# Editing a nanobody against a HigA2-like protein

A lone tryptophan, the only one in the sequence, sits on a helix among acidic residues, small polar ones and a valine. It is the landmark of our site on a HigA2-like helix-turn-helix domain-containing protein from Pseudomonadota. The binder is a nanobody, and a script chooses its edits, applying each set to the best design so far, the incumbent. All structures and binding outcomes here are model predictions, not measurements.

Target sequence: MKNTKSVHITPVGGNVFLDLGFEPKEAALLKANSDRIISEKLAIKDSLMTELSVWIDTKKLKQAEAAEILGVTRPRVSDVINKKAFKFTIDALVDMLARTGKHVHLSVH

Starting nanobody: QVQLQESGGGLVQPGGSLRLSCAASGSDFSNSPMGWYRQVPGKERELVATIFVFLGPEFADSARGRFTISRGNAKNTVYLQMNNLKPEDTAVYYCWSSRYRGTYIETWGQGTQVTVSS

Predicted complex (target, then binder):
Amino acid sequence: MKNTKSVHITPVGGNVFLDLGFEPKEAALLKANSDRIISEKLAIKDSLMTELSVWIDTKKLKQAEAAEILGVTRPRVSDVINKKAFKFTIDALVDMLARTGKHVHLSVH
Amino acid sequence: QVQLQESGGGLVQPGGSLRLSCAASGSDFSNSPMGWYRQVPGKERELVATIFVFLGPEFADSARGRFTISRGNAKNTVYLQMNNLKPEDTAVYYCWSSRYRGTYIETWGQGTQVTVSS
Repeated sequence: MKNTKSVHITPVGGNVFLDLGFEPKEAALLKANSDRIISEKLAIKDSLMTELSVWIDTKKLKQAEAAEILGVTRPRVSDVINKKAFKFTIDALVDMLARTGKHVHLSVH
Repeated sequence: QVQLQESGGGLVQPGGSLRLSCAASGSDFSNSPMGWYRQVPGKERELVATIFVFLGPEFADSARGRFTISRGNAKNTVYLQMNNLKPEDTAVYYCWSSRYRGTYIETWGQGTQVTVSS
């Protein structure tokens, strides 16, 4: 029986669903789906951050100039360029893209 | 092996047109910016046009209004349509893309010569 009061950190490579008390077969399916979703989100973030970085380079903007246009701090621009994906939500990256003044298009396939 | 292969270069008179093609292979480029640079001998490569995934394309001032850029249906091919060509457009044109795989990876083609002269 799992206790929701426990301070428990799933080890790297572990399965949080097992720790929450799901049966092994079900826990494996839940973990596989969760891992897929996380991977897709990271891939989307990488693409958005690459796009912003290339846009900055294409417009020949210094990081300070890019920060002003994108409505963020200069260290925030540096985080984009260095692909610090964990520091951003997809929403934040889309907001930055929208501030470029160009139409933002997203398609799902 | 990841590579970009340009084609479509050649000799053209001023005012003429050329269409450059860039075929990507060995990796998925559909979710990465792609584009074109050009280089005159003795000078640094300069950006001509970029096609993005989420944003509309960007052009260098020298190309804006004369060039267009597009992706093929499979999104691993990029085209540069160059109209109203001028002698100063003479250069080697390189296809490029920027991808992230734990670090930024720029991929460059071998280049295709464009010569604009009467």

Numbering runs sequentially along each chain, without an antibody scheme. At the start, the nanobody's CDR2 loop lays Phe52, Phe54 and Leu55 against the target around Glu51 and Trp55. From CDR3, Tyr100 and Tyr104 flank the target's Lys83.

## 1. Positions 31 and 52

Changing the nanobody's asparagine 31 to aspartate and phenylalanine 52 to histidine makes the modelled interaction weaker. In the incumbent, Asn31 of CDR1 has a backbone hydrogen bond with the target's Ser47, and Phe52 rests against its Glu51, Val54 and Trp55. Histidine may be too polar for that patch, but the variant has no reliable pose, and either edit could be responsible.

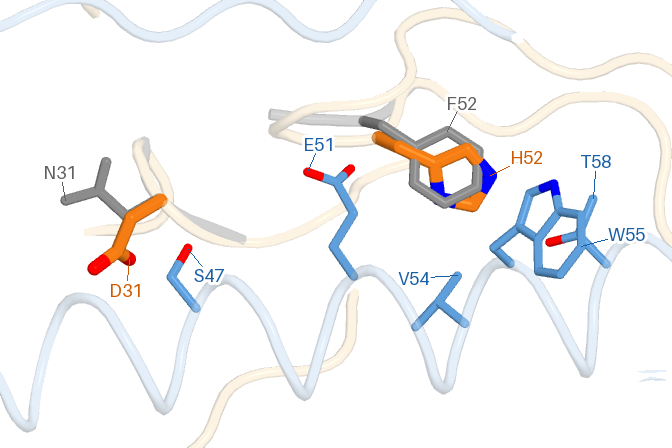
Phenylalanine 52 to histidine and asparagine 31 to aspartate, overlaid on the earlier pose, with old side chains gray, new ones orange and the target's Ser47, Glu51, Val54 and Trp55 blue. In every panel, a dashed line is a polar contact in that particular model; a bond that most other predictions lack is treated as absent in the text.

## 2. Positions 52 and 53

With phenylalanine 52 to asparagine and valine 53 to arginine, the modelled interaction gets weaker. The binder loses its ring at 52, while Val53, which bonds through the backbone to the target's Glu51, becomes long and charged. An arginine near a glutamate sounds promising, but the model cannot place this variant with confidence.

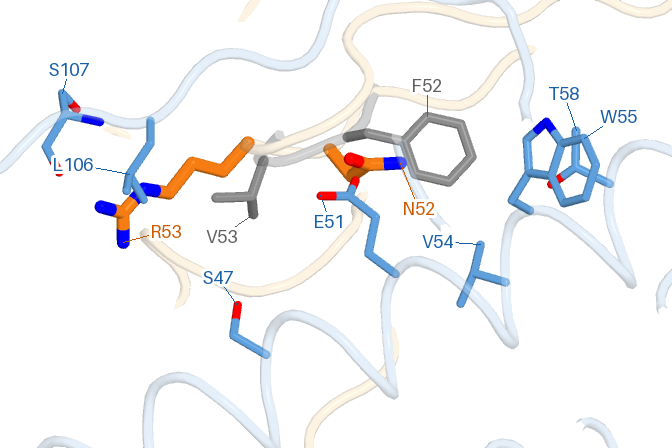
Phenylalanine 52 to asparagine and valine 53 to arginine, overlaid on the earlier pose near the target's Glu51, Val54 and Trp55.

## 3. Positions 50 and 53

Threonine 50 to asparagine, paired with valine 53 to alanine, weakens the modelled interaction. The binder's Thr50 only grazes the target's Val54 and Thr58, and alanine could in principle keep the backbone bond at 53. The old contacts therefore do not explain why no dependable pose emerges.

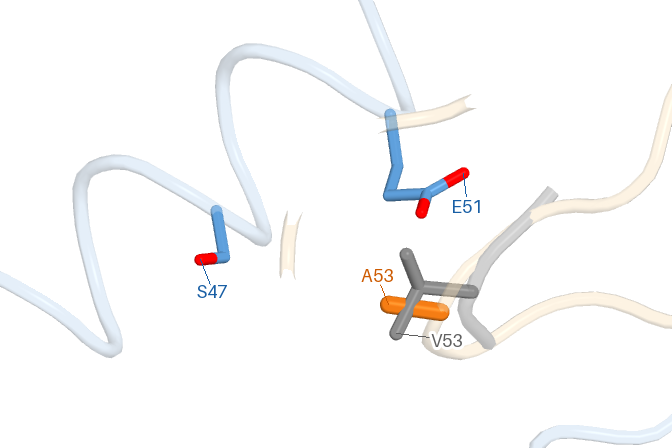
Valine 53 to alanine, beside the target's Ser47 and Glu51.

## 4. Position 52

The single edit phenylalanine 52 to glycine gives a weaker modelled interaction. Nothing replaces the ring that covered the target's Glu51, Val54 and Trp55, and the pose becomes uncertain. Position 52 evidently matters by itself, probably because its ring buries nonpolar surface, although glycine may also loosen the loop.

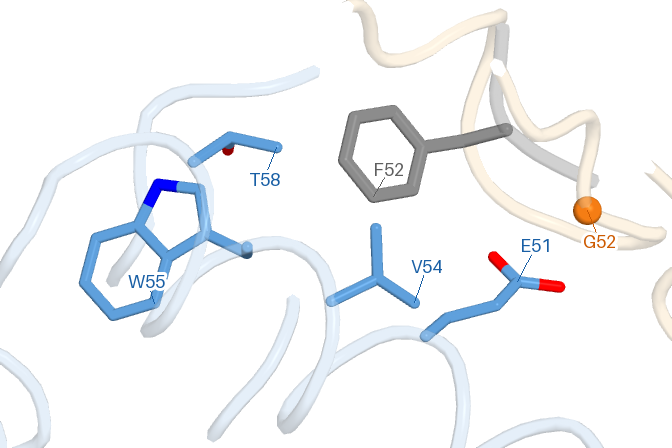
Phenylalanine 52 to glycine, facing the target's Glu51, Val54 and Trp55.

## 5. Positions 50, 56, 58 and 104

This variant combines threonine 50 to serine, glycine 56 to arginine, glutamate 58 to threonine and tyrosine 104 to isoleucine, and the modelled interaction is weaker. The binder's Glu58 had formed salt bridges with the target's Lys59 and Lys102, which threonine cannot do, and Arg56 brings positive charge near that same Lys102. Tyr104 had leaned on the target's Thr50, Ser53 and Lys83. With no trustworthy pose, these possible causes cannot be separated.

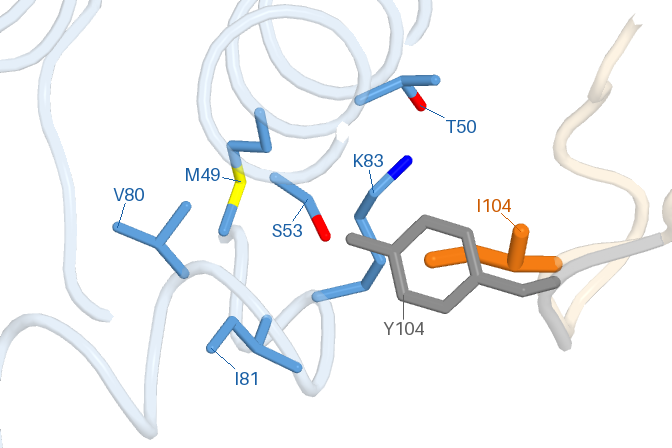
Tyrosine 104 to isoleucine, overlaid on the earlier pose near the target's Thr50, Ser53, Val80 and Lys83.

## 6. Position 52

Phenylalanine 52 to tyrosine makes the modelled interaction stronger. The ring still lies against the target's Glu51, Val54 and Trp55, and the residue now also hydrogen-bonds to its Thr58. Adding a hydroxyl preserves the packing while offering a polar partner at the edge, which plausibly helps in this design. The variant becomes the incumbent.

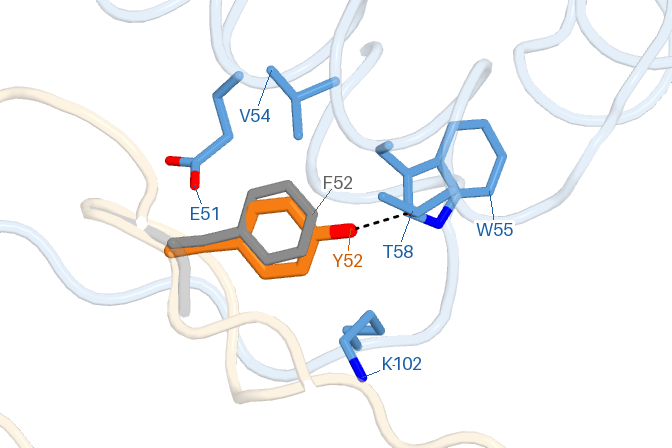
Phenylalanine 52 to tyrosine, among the target's Glu51, Val54, Trp55 and Thr58.

## 7. Positions 55 and 58

The modelled interaction grows stronger with leucine 55 to methionine and glutamate 58 to aspartate. Met55 keeps leucine's contacts with the target's Glu51, Trp55, Leu97 and Lys102, and its flexible chain also reaches Thr100. The shorter Asp58 retains the salt bridges to the target's Lys59 and Lys102. Either edit might supply the gain, which comes even though the binder's Glu106 now sits near the target's like-charged Asp57. Both are carried forward.

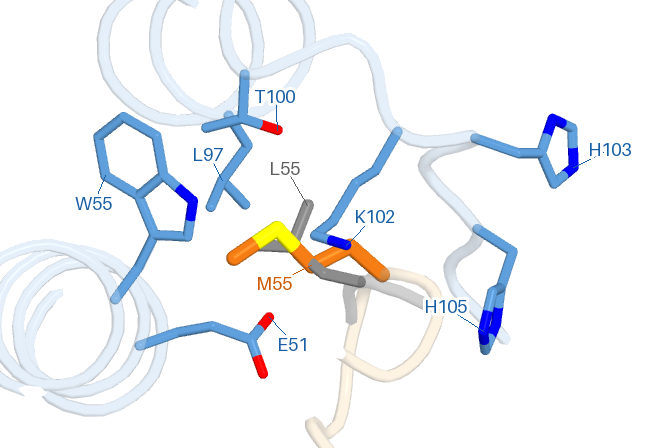
Leucine 55 to methionine, near the target's Trp55, Leu97, Thr100 and Lys102.

## 8. Positions 100 and 104

Tyrosine 100 to arginine and tyrosine 104 to serine together strengthen the modelled interaction. The local contacts do not explain this. Tyr100 had rested on the target's Asp46 and Lys83, whereas Arg100 merely brushes Lys83, and Ser104 has no lasting contact at all.

The gains appear in CDR2, where the binder's Met55 and Gly56 make backbone hydrogen bonds with the target's Glu51 and Lys102, respectively. Perhaps the altered CDR3 lets that loop settle better. Both edits join the incumbent.

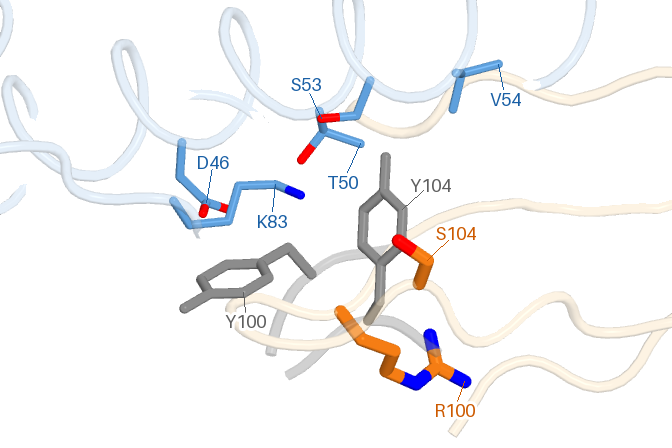
Tyrosine 100 to arginine and tyrosine 104 to serine, near the target's Asp46, Thr50, Ser53 and Lys83.

## 9. Positions 52, 56, 98 and 102

Here the edits are tyrosine 52 to aspartate, glycine 56 to valine, serine 98 to arginine and glycine 102 to asparagine, and the modelled interaction gets much weaker. No reliable pose remains. Aspartate replaces the ring with a negative charge beside the target's Glu51, a likely liability. Valine could also strain the binder's backbone where Gly56 bonds to the target's Lys102. The other two positions had only faint contacts.

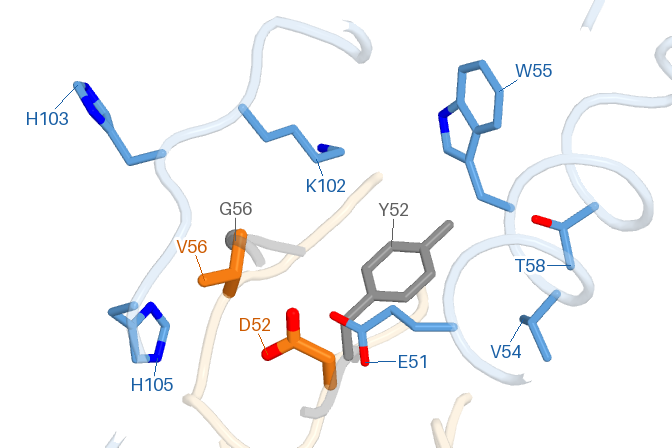
Tyrosine 52 to aspartate and glycine 56 to valine, overlaid on the earlier pose near the target's Glu51, Trp55 and Lys102.

## 10. Positions 31, 33, 52 and 56

Asparagine 31 to isoleucine, proline 33 to alanine, tyrosine 52 to glycine and glycine 56 to serine leave the modelled interaction far weaker. The binder's Pro33 and Tyr52 both covered the target's Val54, and both shrink. The uncertain pose echoes glycine 52 alone in variant 4, though the other edits may contribute.

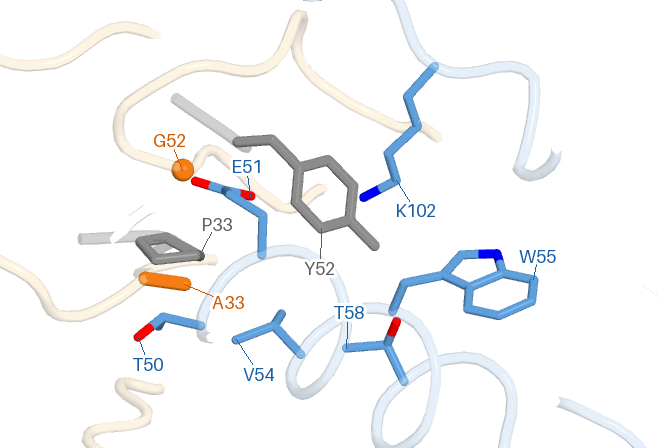
Tyrosine 52 to glycine and proline 33 to alanine, opposite the target's Thr50, Val54 and Trp55.

## 11. Positions 98, 101, 104 and 106

With serine 98 to alanine, arginine 101 to glycine, serine 104 to tyrosine and glutamate 106 to lysine, the modelled interaction gets stronger. The restored Tyr104 sits differently from the original, lying against the target's Ser53, Val54, Asp57 and Ile81. It hydrogen-bonds to Asp57 and pairs backbone to backbone with Ile81. The binder's Lys106 forms a salt bridge with that same aspartate, where glutamate had offered the wrong charge.

Gly101 gains a backbone bond with the target's Asp46, and the unedited Arg100 now forms a salt bridge to Asp46 and bonds to the backbone of Ala43. Ala98, like serine, hardly makes contact. Despite small losses in CDR2, a better match between CDR3 and the target's acidic residues seems to pay off. No edit can be credited alone, and all four are kept.

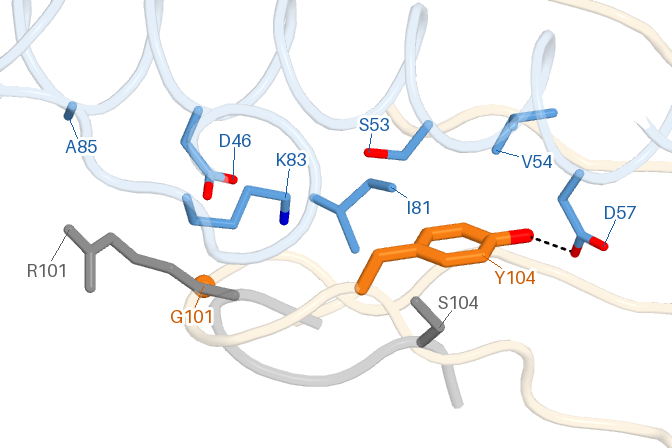
Serine 104 to tyrosine and arginine 101 to glycine, near the target's Asp46, Ser53, Asp57 and Ile81.

## 12. Position 52

Returning tyrosine 52 to phenylalanine leaves the modelled interaction about the same. The hydrogen bond to the target's Thr58 disappears, while the ring keeps its contacts with Glu51, Val54, Trp55 and Lys102. The hydroxyl that helped in variant 6 seems dispensable in this setting. The incumbent retains tyrosine.

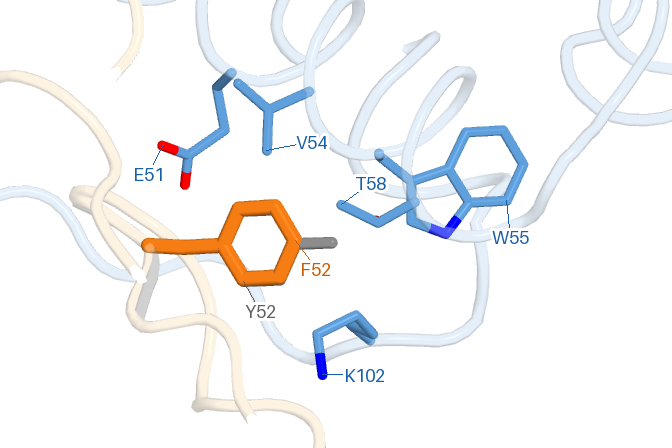
Tyrosine 52 to phenylalanine, among the target's Val54, Trp55, Thr58 and Lys102.

## 13. Positions 52 and 100

The modelled interaction becomes much weaker after tyrosine 52 to glutamine and arginine 100 to leucine. Gln52 still meets the target's Glu51 and Val54, but loses Trp55, Thr58 and Lys102. Leu100 touches only the target's Thr50, giving up the salt bridge to Asp46 and the bond to Ala43. Both loops lose an apparent anchor, so either edit could explain the drop.

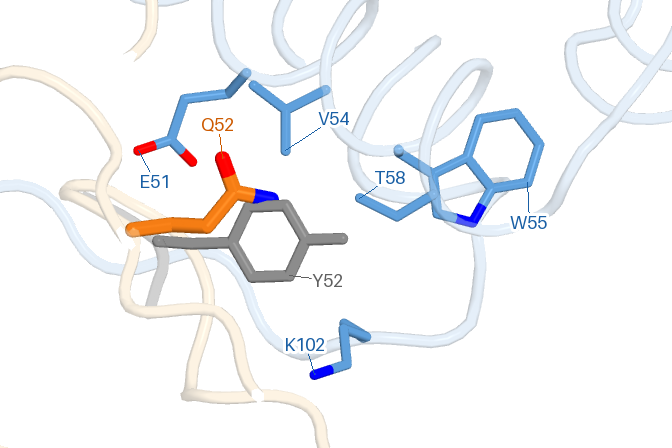
Tyrosine 52 to glutamine, beside the target's Glu51, Val54 and Trp55.

## 14. Positions 50 and 98

Threonine 50 to tryptophan with alanine 98 to glycine sharply weakens the modelled interaction. The binder's Trp50 presses against the target's Val54 and Thr58, which threonine had only skimmed. But Tyr52 leaves the target's Val54, Trp55 and Lys102 for its Ser47 and Thr50, suggesting that the new bulk pushes it out of place. Gly98 also loses alanine's light contacts and may play a part.

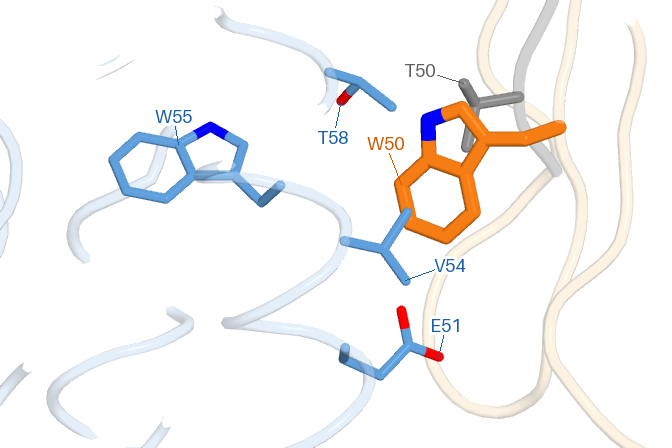
Threonine 50 to tryptophan, near the target's Val54, Trp55 and Thr58.

## 15. Position 98

Alanine 98 to serine leaves the modelled interaction essentially unchanged. Alanine grazes the target's Thr50 and Val54, serine just Thr50, and scattered gains and losses elsewhere appear to cancel. Either small residue seems to suit this peripheral spot, and the incumbent keeps alanine.

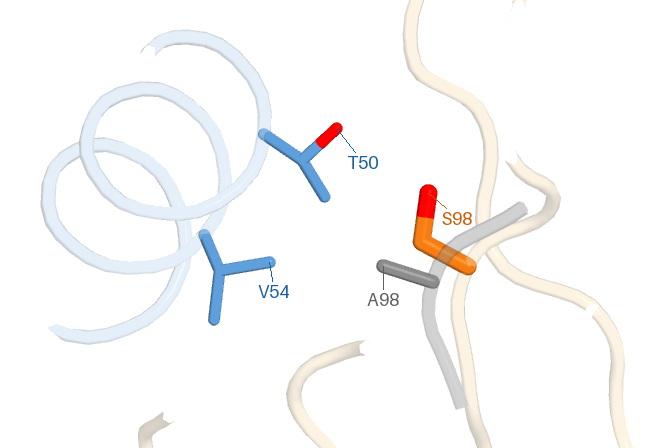
Alanine 98 to serine, beside the target's Thr50 and Val54.

## 16. Positions 31, 50, 52 and 104

Combining asparagine 31 to aspartate, threonine 50 to glutamate, tyrosine 52 to asparagine and tyrosine 104 to tryptophan yields a far weaker modelled interaction. The binder loses its ring at 52 and the tyrosine hydroxyl near the target's Asp57, while adding negative charge toward an acidic helix. Any of these could hurt, and the pose is too uncertain to say which does.

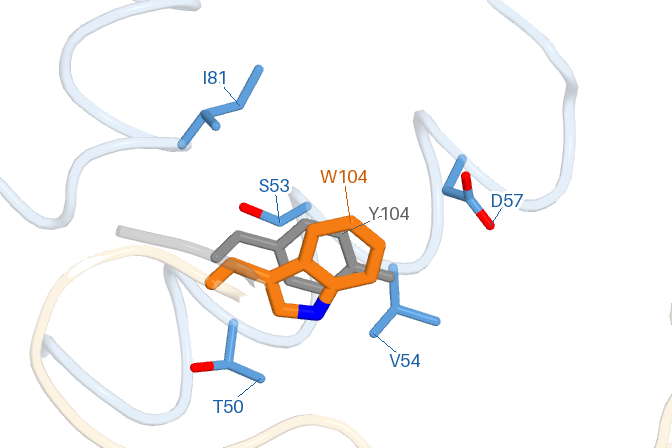
Tyrosine 104 to tryptophan, near the target's Ser53, Val54, Asp57 and Ile81.

## 17. Positions 52, 57, 101 and 104

Tyrosine 52 to leucine, proline 57 to glutamine, glycine 101 to asparagine and tyrosine 104 to methionine make the modelled interaction weaker. Leu52 reaches the target's Glu51 and Val54 but not Trp55, and Met104 finds no stable contact. Gln57 and Asn101 behave much like their predecessors, though the binder's Gly56 and Asp58 lose their bonds with the target's Lys102. Hydrophobic chains seem to be poor substitutes for these rings, but neither edit is tested alone.

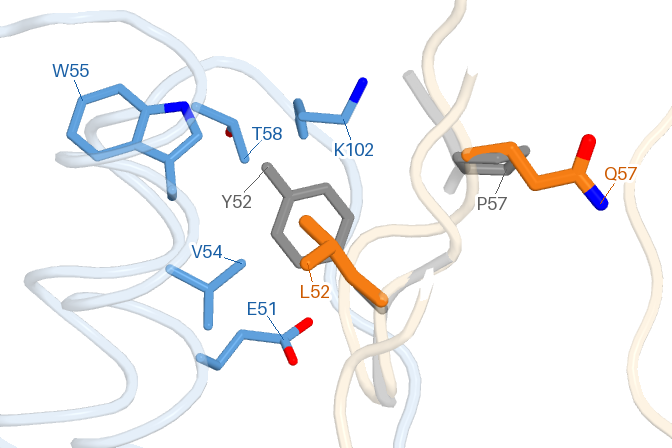
Tyrosine 52 to leucine and proline 57 to glutamine, near the target's Glu51, Val54, Trp55 and Lys102.

## What this target wants

The best design is variant 11, whose modelled interaction is far stronger than the starting nanobody's and whose predicted interface is confident. It carries Tyr52, Met55, Asp58, Ala98, Arg100, Gly101 and Lys106, with position 104 back at tyrosine.

Final nanobody: QVQLQESGGGLVQPGGSLRLSCAASGSDFSNSPMGWYRQVPGKERELVATIYVFMGPDFADSARGRFTISRGNAKNTVYLQMNNLKPEDTAVYYCWSARRGGTYIKTWGQGTQVTVSS

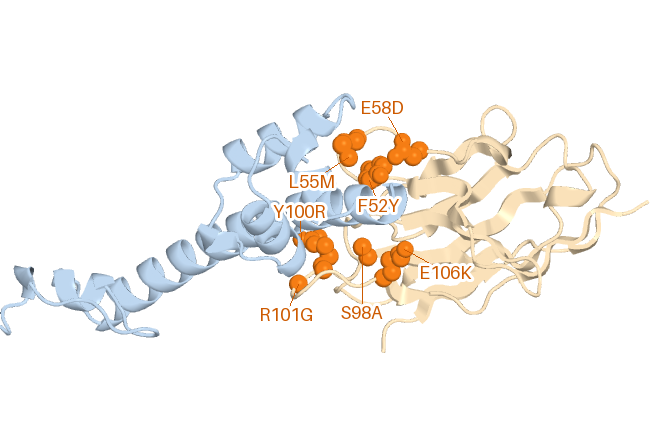
The final complex, with the target pale blue, the nanobody pale orange and side chains that differ from the start as orange spheres.

Above all, the predictions favor tyrosine or phenylalanine at binder position 52, covering the target's Glu51, Val54 and Trp55. Beside it, nonpolar Phe54 (never edited) and Met55 reach the target's Leu97, while backbone bonds tie CDR2 to its Glu51, Lys102 and His105.

Around that core, the favored design matches charges. An acidic side chain at binder position 58 meets the target's Lys59 and Lys102, while the binder's Arg100 and Lys106 meet the target's Asp46 and Asp57. Tyrosine at 104 fits between the target's Asp57 and Ile81 in this version of CDR3, and alanine or serine serves at 98. Most of these preferences come from grouped edits, so they are less certain individually.

The predictions argue most clearly against giving up the six-membered ring at 52. More tentatively, they discourage adding bulk at 50, replacing Gly56, or removing the charges at 58 and 100.